An arginine, long and positively charged, projects from a helix of the Pseudomonadaceae tail terminator, beside a stretch of alanine, leucine and valine. This surface was the target of an 80-residue helical minibinder.

Target sequence: MPIRDVQSEVIEALKTLLAPAGHVEEGDVRTMFDDEDTGLPDSLIVLQPGDTIELGFGQETPRMKNSVREQVTINIVPVTRKRQYAAELRTLRLAVKVATAGNKAGLDSVQGVQLVSFAAQPTVSPEQGRRWAFHVMPLQVTYVQPLQ

Starting binder: SNYLYILEGYVKMGQVTKEKMLNYVKEMLQKFRMEIRSGELTPEEREDLKDFIRMYRDQFKNYDREVYEWVLELQREINS

A model of the two together, with the target as the first chain:
């Protein structure tokens, strides 16, 4: 029987949760907006998974034989190419905050999710100009990943 | 075009209460007030914010009286 990929389930749950707010796509904002017109809408939400770490690795704690605790940061990134990008990004950010206001940021339906929170991040300026503007909302998800 | 529709959708699905959603909206409006009062908006940023305020005014007019009144006050401030 295939082993559940809990991180993939979290990503799919986020796509479902955010779909009312706009087009949701997994990607990397640094590369996905090449000059080709791919039919993307003027505004969207990019899910950008970051590094996954194993909690408790290398510590003197009992290891579970059949599972590990992992933490991933999934960046929820509102993106727009509209001229009034500041107002658009504020509106998308509000929609994301409302969508994730529930228990465990709305991810309690994913078996094994234990803790969900937005991380505090230093402000990083998005690229300026006539191309895509974005804002990063880092969501930290702690979950139990089965190994068999 | 329909930010209230999106937000109300989450309320109807039980993802958030109406009261909590409206509190998030008020928090955002307070941030806009601080930006207006700072005097640091460029002319383009100010026009962008005026358009945004009009959009929220129109969407909340018949949805919630308190939020609508906050938006009207912001509109008076940014136009003064």
């Amino acid at each position: 029987m295939p082993i559940r990929d809990v991180q993939s389930e979290v990503i799919e749950a986020l796509k479902t949760l955010l779909a009312p707010a706009g087009h949701v796509e997994e990607g990397d904002v640094r590369t996905m907006f090449d000059d080709e017109d791919t039919g993307l809408p003027d505004s969207l939400i990019v899910l950008q998974p970051g590094d996954t770490i194993e909690l408790g690795f290398g510590q003197e704690t009992p290891r579970m034989k059949n599972s590990v605790r992992e933490q991933v940061t999934i960046n929820i990134v509102p993106v727009t190419r509209k001229r009034q990008y500041a107002a658009e990004l504020r509106t998308l950010r509000l929609a994301v905050k409302v969508a994730t206001a529930g228990n465990k940021a709305g991810l309690d339906s994913v078996q094994g999710v234990q803790l969900v929170s937005f991380a505090a991040q230093p402000t990083v300026s998005p690229e300026q100009g006539r191309r895509w503007a974005f804002h990063v909302m880092p969501l930290q998800v702690t979950y139990v990943q089965p190994l068999q | 075009s329909n930010y209230l529709y999106i937000l109300e959708g989450y309320v109807k699905m039980g993802q958030v209460t109406k009261e909590k959603m409206l509190n998030y909206v008020k928090e955002m409006l307070q941030k806009f007030r601080m930006e207006i009062r700072s005097g640091e908006l460029t002319p383009e940023e100010r026009e962008d914010l005026k358009d945004f305020i009009r959009m929220y005014r129109d969407q909340f007019k018949n949805y919630d009286r308190e939020v609508y009144e906050w938006v009207l006050e912001l509109q008076r401030e940014i136009n003064s």

Every structure and binding verdict here was computed rather than measured. Each candidate was made from the current lead, initially the starting binder, and its mutations were carried forward only if it ranked higher.

## Candidate 1: p.Phe52Glu

Phe52, in the binder's third helix, rested against target Ala87 and Thr91. With glutamate there, the predicted interaction lost strength. No reliable pose emerged, but in this setting a charged group probably failed to make up for the ring's packing.

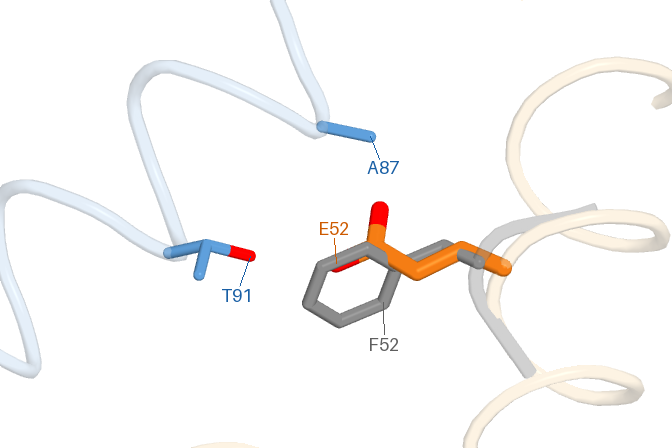
Overlay of p.Phe52Glu on the earlier pose, with the old side chain gray, the new one orange, and target Ala87 and Thr91 blue. The close-ups each come from a single predicted structure, whose polar contacts are dashed; the text counts only contacts that most of the models share.

## Candidate 2: p.Val16Tyr

Val16, in the loop after the binder's first helix, touched target Ala101. The computed binding call for tyrosine was a loss. The variant could not be placed confidently, perhaps because the ring was too bulky for this junction.

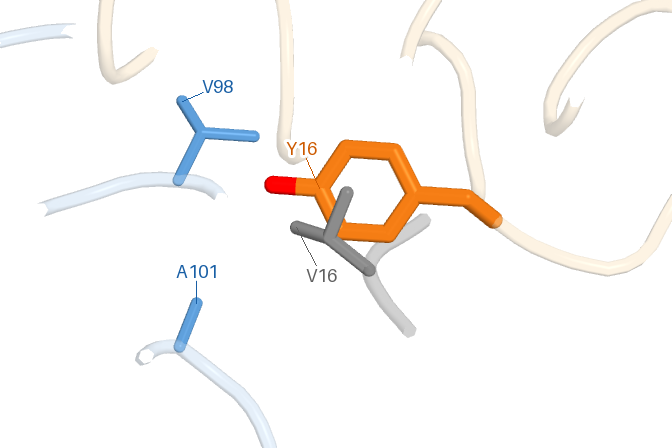
Overlay of p.Val16Tyr on the earlier pose, with target Val98 and Ala101.

## Candidate 3: p.Phe52Tyr

This mutation added a hydroxyl to the binder ring lying against target Ala87 and Thr91. In a word, the prediction was worse. The new contacts were uncertain, though burying a hydroxyl without a hydrogen-bond partner could account for the cost.

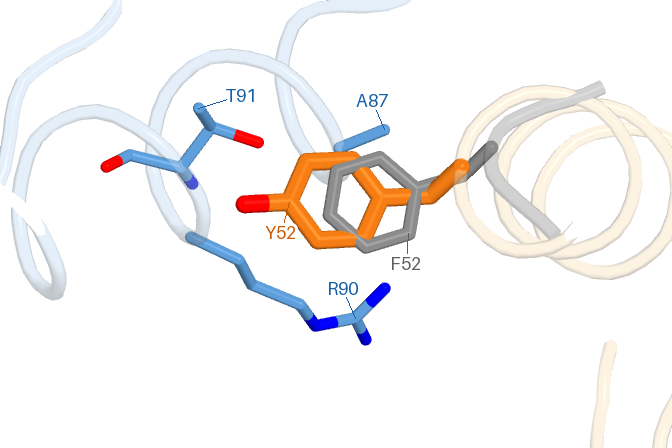
Overlay of p.Phe52Tyr on the earlier pose, with target Ala87, Arg90 and Thr91.

## Candidate 4: p.Met21Tyr

Met21, in the binder's second helix, met target Val98. The tyrosine variant's modelled interaction was weaker than the current lead's, and it had no dependable pose. Flexible methionine may have fitted around the valine in a way a rigid ring could not.

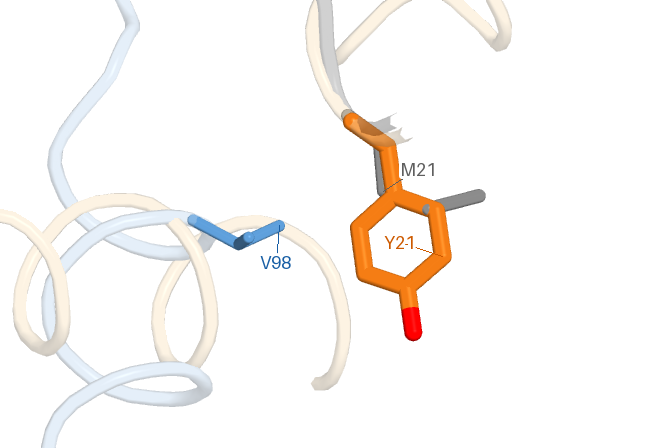
Overlay of p.Met21Tyr on the earlier pose, with target Val98.

## Candidate 5: p.Tyr10Leu/p.Met28Glu

Tyr10, in the binder's first helix, hydrogen-bonded to the backbone of target Leu17 and touched Pro20, Val98 and Ala99. Met28, in its second helix, covered target Leu94. The predicted binding call for the pair was a loss, with the complex left uncertain. Leucine cannot make that hydrogen bond, and glutamate is a poor partner for a nonpolar surface, so either could have been responsible.

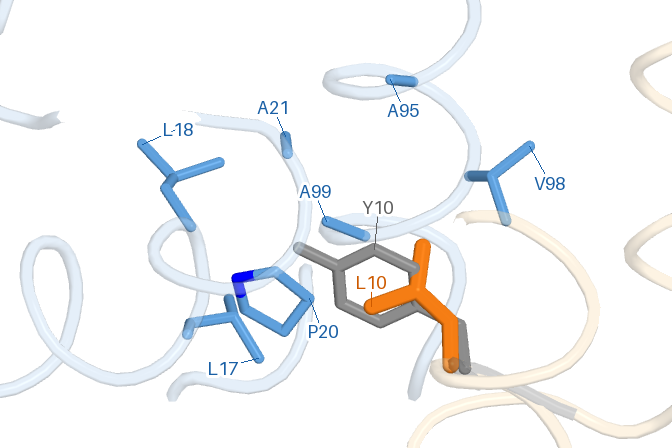
The p.Tyr10Leu site, with target residues including Leu17, Pro20, Val98 and Ala99.

## Candidate 6: p.Lys20Arg

Lys20, in the binder's second helix, lay against target Ala101 and hydrogen-bonded to its backbone. Put briefly, arginine was predicted to be worse. No trustworthy pose was obtained, and the contacts did not explain why this charge-preserving exchange hurt.

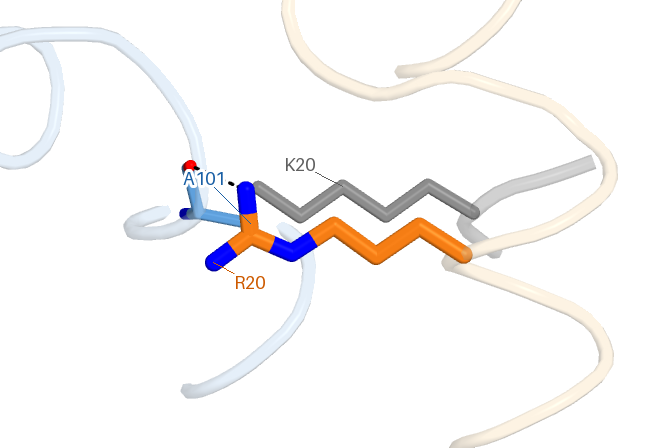
The p.Lys20Arg site, with target Ala101.

## Candidate 7: p.Tyr24Leu

Tyr24, in the binder's second helix, contacted target Val98 and Ala101. With leucine, the predicted interaction gained strength, and this candidate became the current lead. Leu24 kept only the Val98 contact, suggesting that a compact, wholly nonpolar side chain suited this patch better than a longer ring with a polar tip.

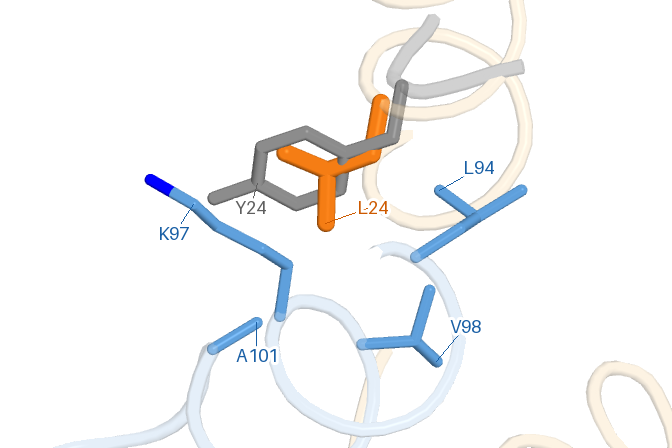
The p.Tyr24Leu site, with target Leu94, Lys97, Val98 and Ala101.

## Candidate 8: p.Phe52Trp

Tryptophan enlarged the binder ring facing target Ala87 and Thr91. The computed binding call was a large loss. The variant found no convincing placement, possibly because the double ring crowded the target helix.

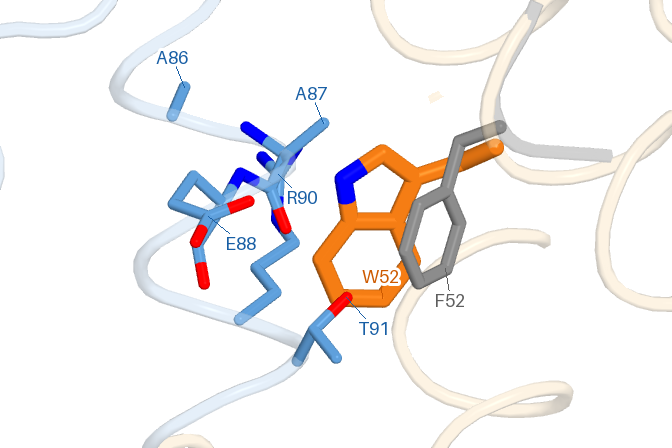
Overlay of p.Phe52Trp on the earlier pose, with target residues including Ala87, Arg90 and Thr91.

## Candidate 9: p.Phe32Ile

Phe32, in the binder's second helix, leaned on target Arg90, the projecting arginine. In short, isoleucine was predicted to be far better, and it joined the current lead. Ile32 still touched Arg90, while binder Phe52 now reached that arginine too and binder Leu24 gained target Lys97. The smaller side chain probably let neighboring residues settle more closely against the target.

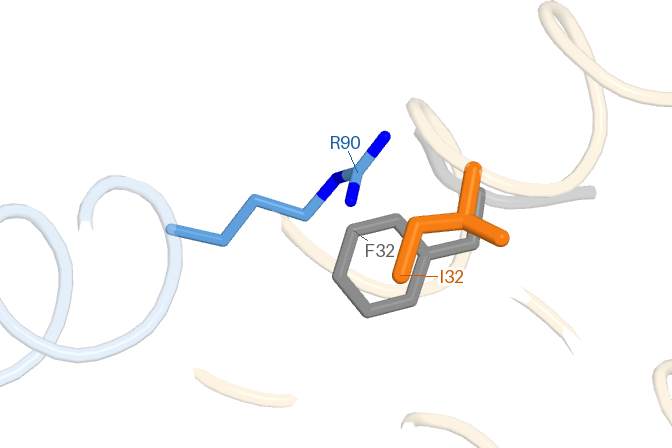
The p.Phe32Ile site, with target Arg90.

## Candidate 10: p.Tyr3Leu

Tyr3, early in the binder's first helix, sat against target Thr91. The leucine variant roughly kept the current lead's predicted strength and was not retained. Leu3 made the same contact, which apparently did not require an aromatic ring.

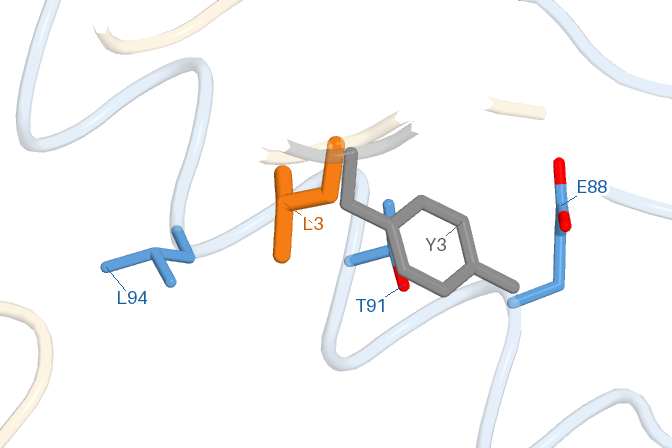
The p.Tyr3Leu site, with target Glu88, Thr91 and Leu94.

## Candidate 11: p.Tyr10Arg/p.Glu35Arg

Binder Tyr10 bonded to the target's Leu17 backbone amid nonpolar neighbors, while Glu35, in the binder's second helix, formed a salt bridge with target Arg90. The modelled binding call was a heavy loss, without a credible pose. One arginine presumably brought charge into a hydrophobic patch and the other replaced attraction with repulsion, but their effects could not be separated.

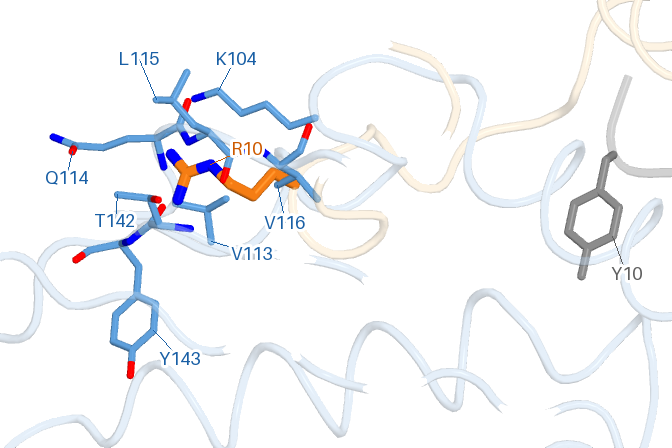
Overlay of p.Tyr10Arg on the earlier pose, with target residues including Lys104, Gln114 and Tyr143.

## Candidate 12: p.Leu24Phe/p.Leu49Tyr

Binder Leu24 touched target Lys97 and Val98, and Leu49, in the binder's third helix, only grazed target Arg90. The prediction, summed up, was much worse. The binding geometry was unresolved. Crowding at position 24 would fit the earlier preference for leucine over tyrosine, although Tyr49 might equally have disturbed the packing.

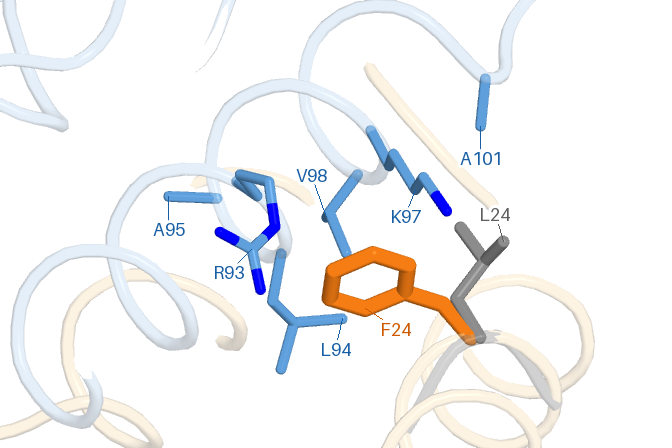
Overlay of p.Leu24Phe on the earlier pose, with target residues including Leu94, Lys97 and Val98.

## Candidate 13: p.Ile32Gln

Binder Ile32 lay against target Arg90. With glutamine, the predicted interaction weakened sharply, and no pose could be trusted. Arginine has a hydrocarbon stem beneath its charged tip, and a polar amide probably covered it less well than isoleucine did.

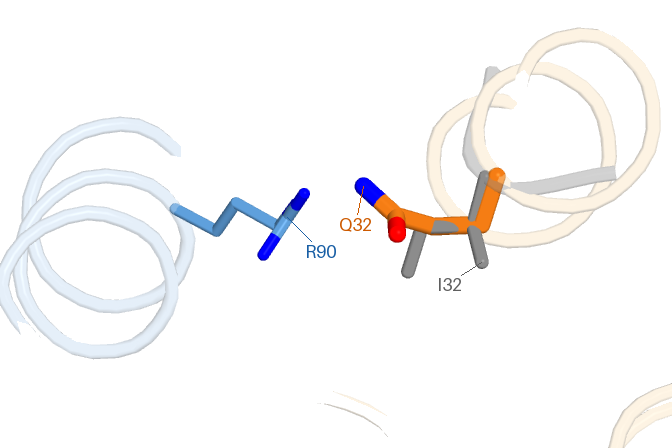
Overlay of p.Ile32Gln on the earlier pose, with target Arg90.

## Candidate 14: p.Phe52Leu

In the current lead, Phe52 contacted target Ala87 and Arg90. The computed binding call for leucine was a large loss. Its contacts could not be assigned, but it may have lacked the reach or flat face needed to engage both residues.

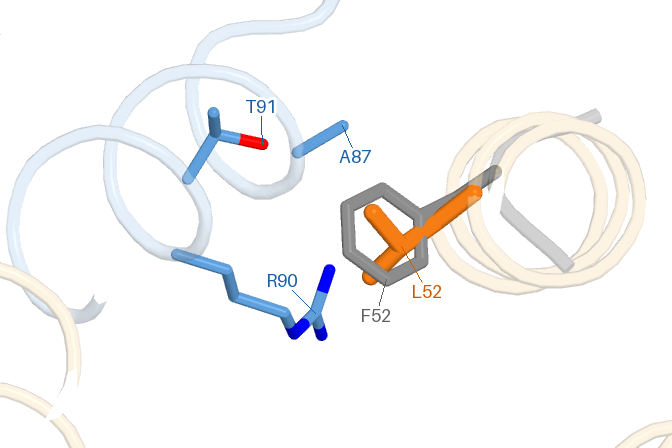
Overlay of p.Phe52Leu on the earlier pose, with target Ala87, Arg90 and Thr91.

## Candidate 15: p.Tyr3Arg/p.Met13Leu

Both mutations lay in the binder's first helix, where Tyr3 touched target Thr91 and Met13 had no consistent target partner. Simply put, the prediction was far worse, and the binder's placement was doubtful. Leucine had been tolerated at position 3, making the new charge a plausible cause, but an effect of Leu13 could not be excluded.

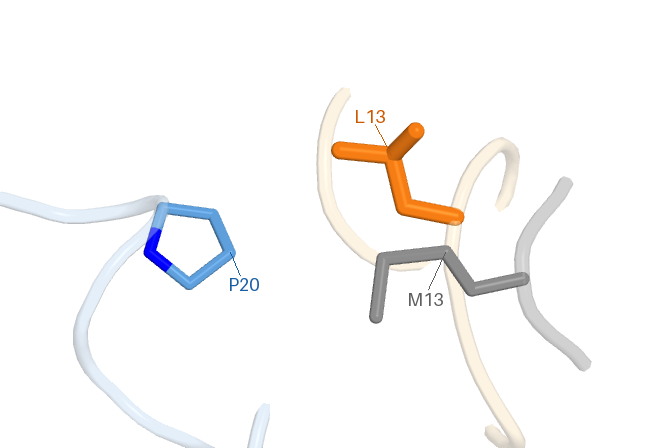
Overlay of p.Met13Leu on the earlier pose, with target Pro20.

## Candidate 16: p.Phe52Val

Valine replaced the binder ring that spanned target Ala87 and Arg90. The modelled interaction lost much of its strength, and no clear pose remained. Valine was probably too short to bridge the gap, and its branching is also unfavorable in helices.

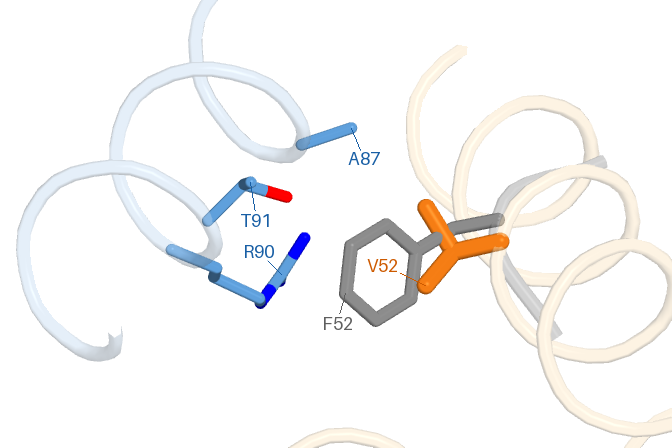
Overlay of p.Phe52Val on the earlier pose, with target Ala87, Arg90 and Thr91.

## Candidate 17: p.Tyr3Leu/p.Phe52Glu

Binder Tyr3 rested on target Thr91, and binder Phe52 on target Ala87 and Arg90. The predicted binding call was a gain, and the pair entered the current lead.

Glu52 kept the Ala87 contact and formed a salt bridge with Arg90, while Leu3 touched target Thr91 and Leu94. Elsewhere, binder Met13 gained target Pro20, binder Met28 gained Arg90, binder Val16 shifted from target Ala101 to Val98, and binder Leu24 lost target Lys97.

Alone, p.Tyr3Leu had been neutral, and p.Phe52Glu had harmed the starting binder. Position 52 had come into contact with Arg90 only after p.Phe32Ile, which may have given glutamate a partner it previously lacked. Glutamate was not tested alone in this background, however, so the credit belonged to the pair.

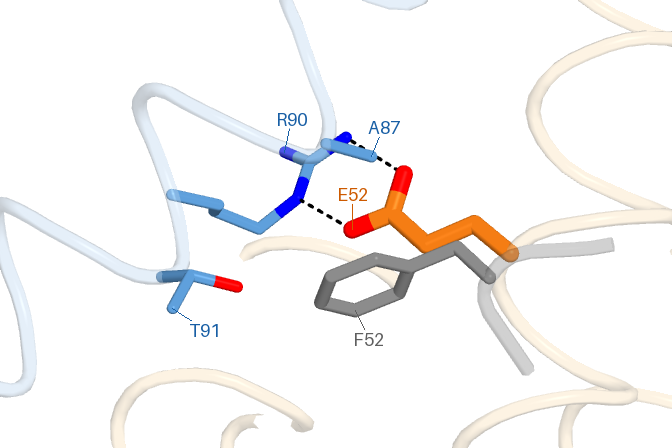
The p.Phe52Glu site, with target Ala87, Arg90 and Thr91.

## Candidate 18: p.Val16Ile

The binder's loop residue Val16 now touched target Val98. In a word, the prediction for isoleucine was neutral, and valine stayed. Ile16 reached both Val98 and Ala101, but binder Lys20 lost its packing against Ala101 and binder Met21 lost Val98. The extra carbon seemed merely to redistribute contacts.

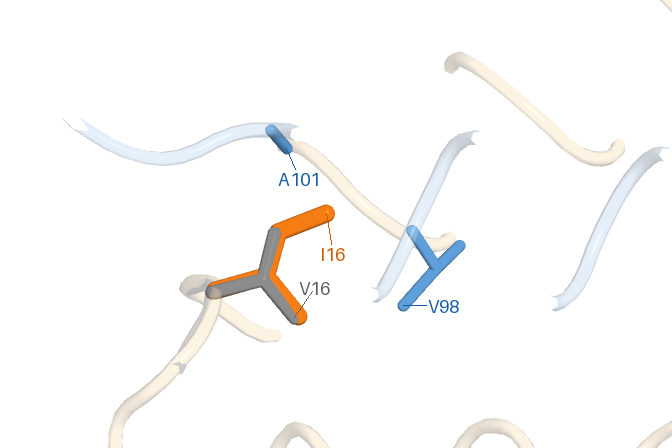
The p.Val16Ile site, with target Val98 and Ala101.

## The final design and the target's preferences

Candidate 17 was the best overall. Carrying p.Tyr3Leu/p.Tyr24Leu/p.Phe32Ile/p.Phe52Glu, it ranked far above the start and had a confidently predicted interface.

Final binder: SNLLYILEGYVKMGQVTKEKMLNLVKEMLQKIRMEIRSGELTPEEREDLKDEIRMYRDQFKNYDREVYEWVLELQREINS

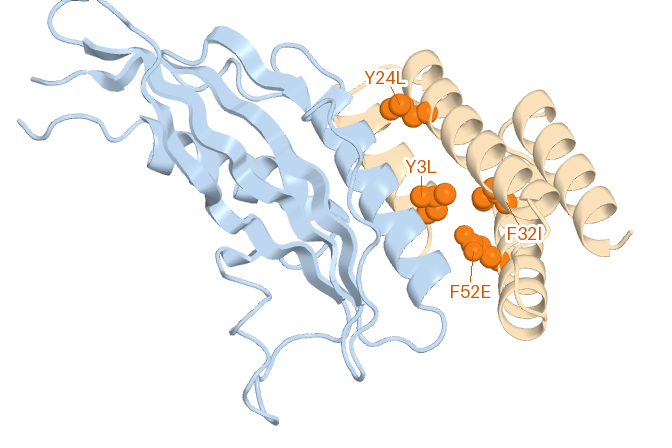
The final complex, with the target pale blue, the binder pale orange, and side chains that differ from the start as orange spheres.

Along the target's Thr91, Leu94 and Val98, the predictions favored moderately sized nonpolar side chains: leucine at binder positions 3, 7 and 24, methionine at 21 and 28, and valine or isoleucine at 16. They also favored keeping binder Lys20 beside target Ala101, and binder Tyr10 for its packing and its bond to the target's Leu17 backbone. Leu7 was never varied, and Tyr10 and Met28 changed only in pairs, so the case for these rested mainly on their contacts.

Around target Arg90, the predictions favored compact hydrophobic packing from binder Ile32, with salt bridges from binder Glu35 and Glu52. Position 52 depended on context: glutamate was preferred only alongside the other retained mutations, and otherwise phenylalanine outranked every replacement tried. The changes to avoid were large rings at binder positions 16, 21, 24 and 32, glutamine at 32, arginine at 20 and, less certainly, arginine at 3, 10 or 35, where positive charge would face uncharged surface or Arg90 itself.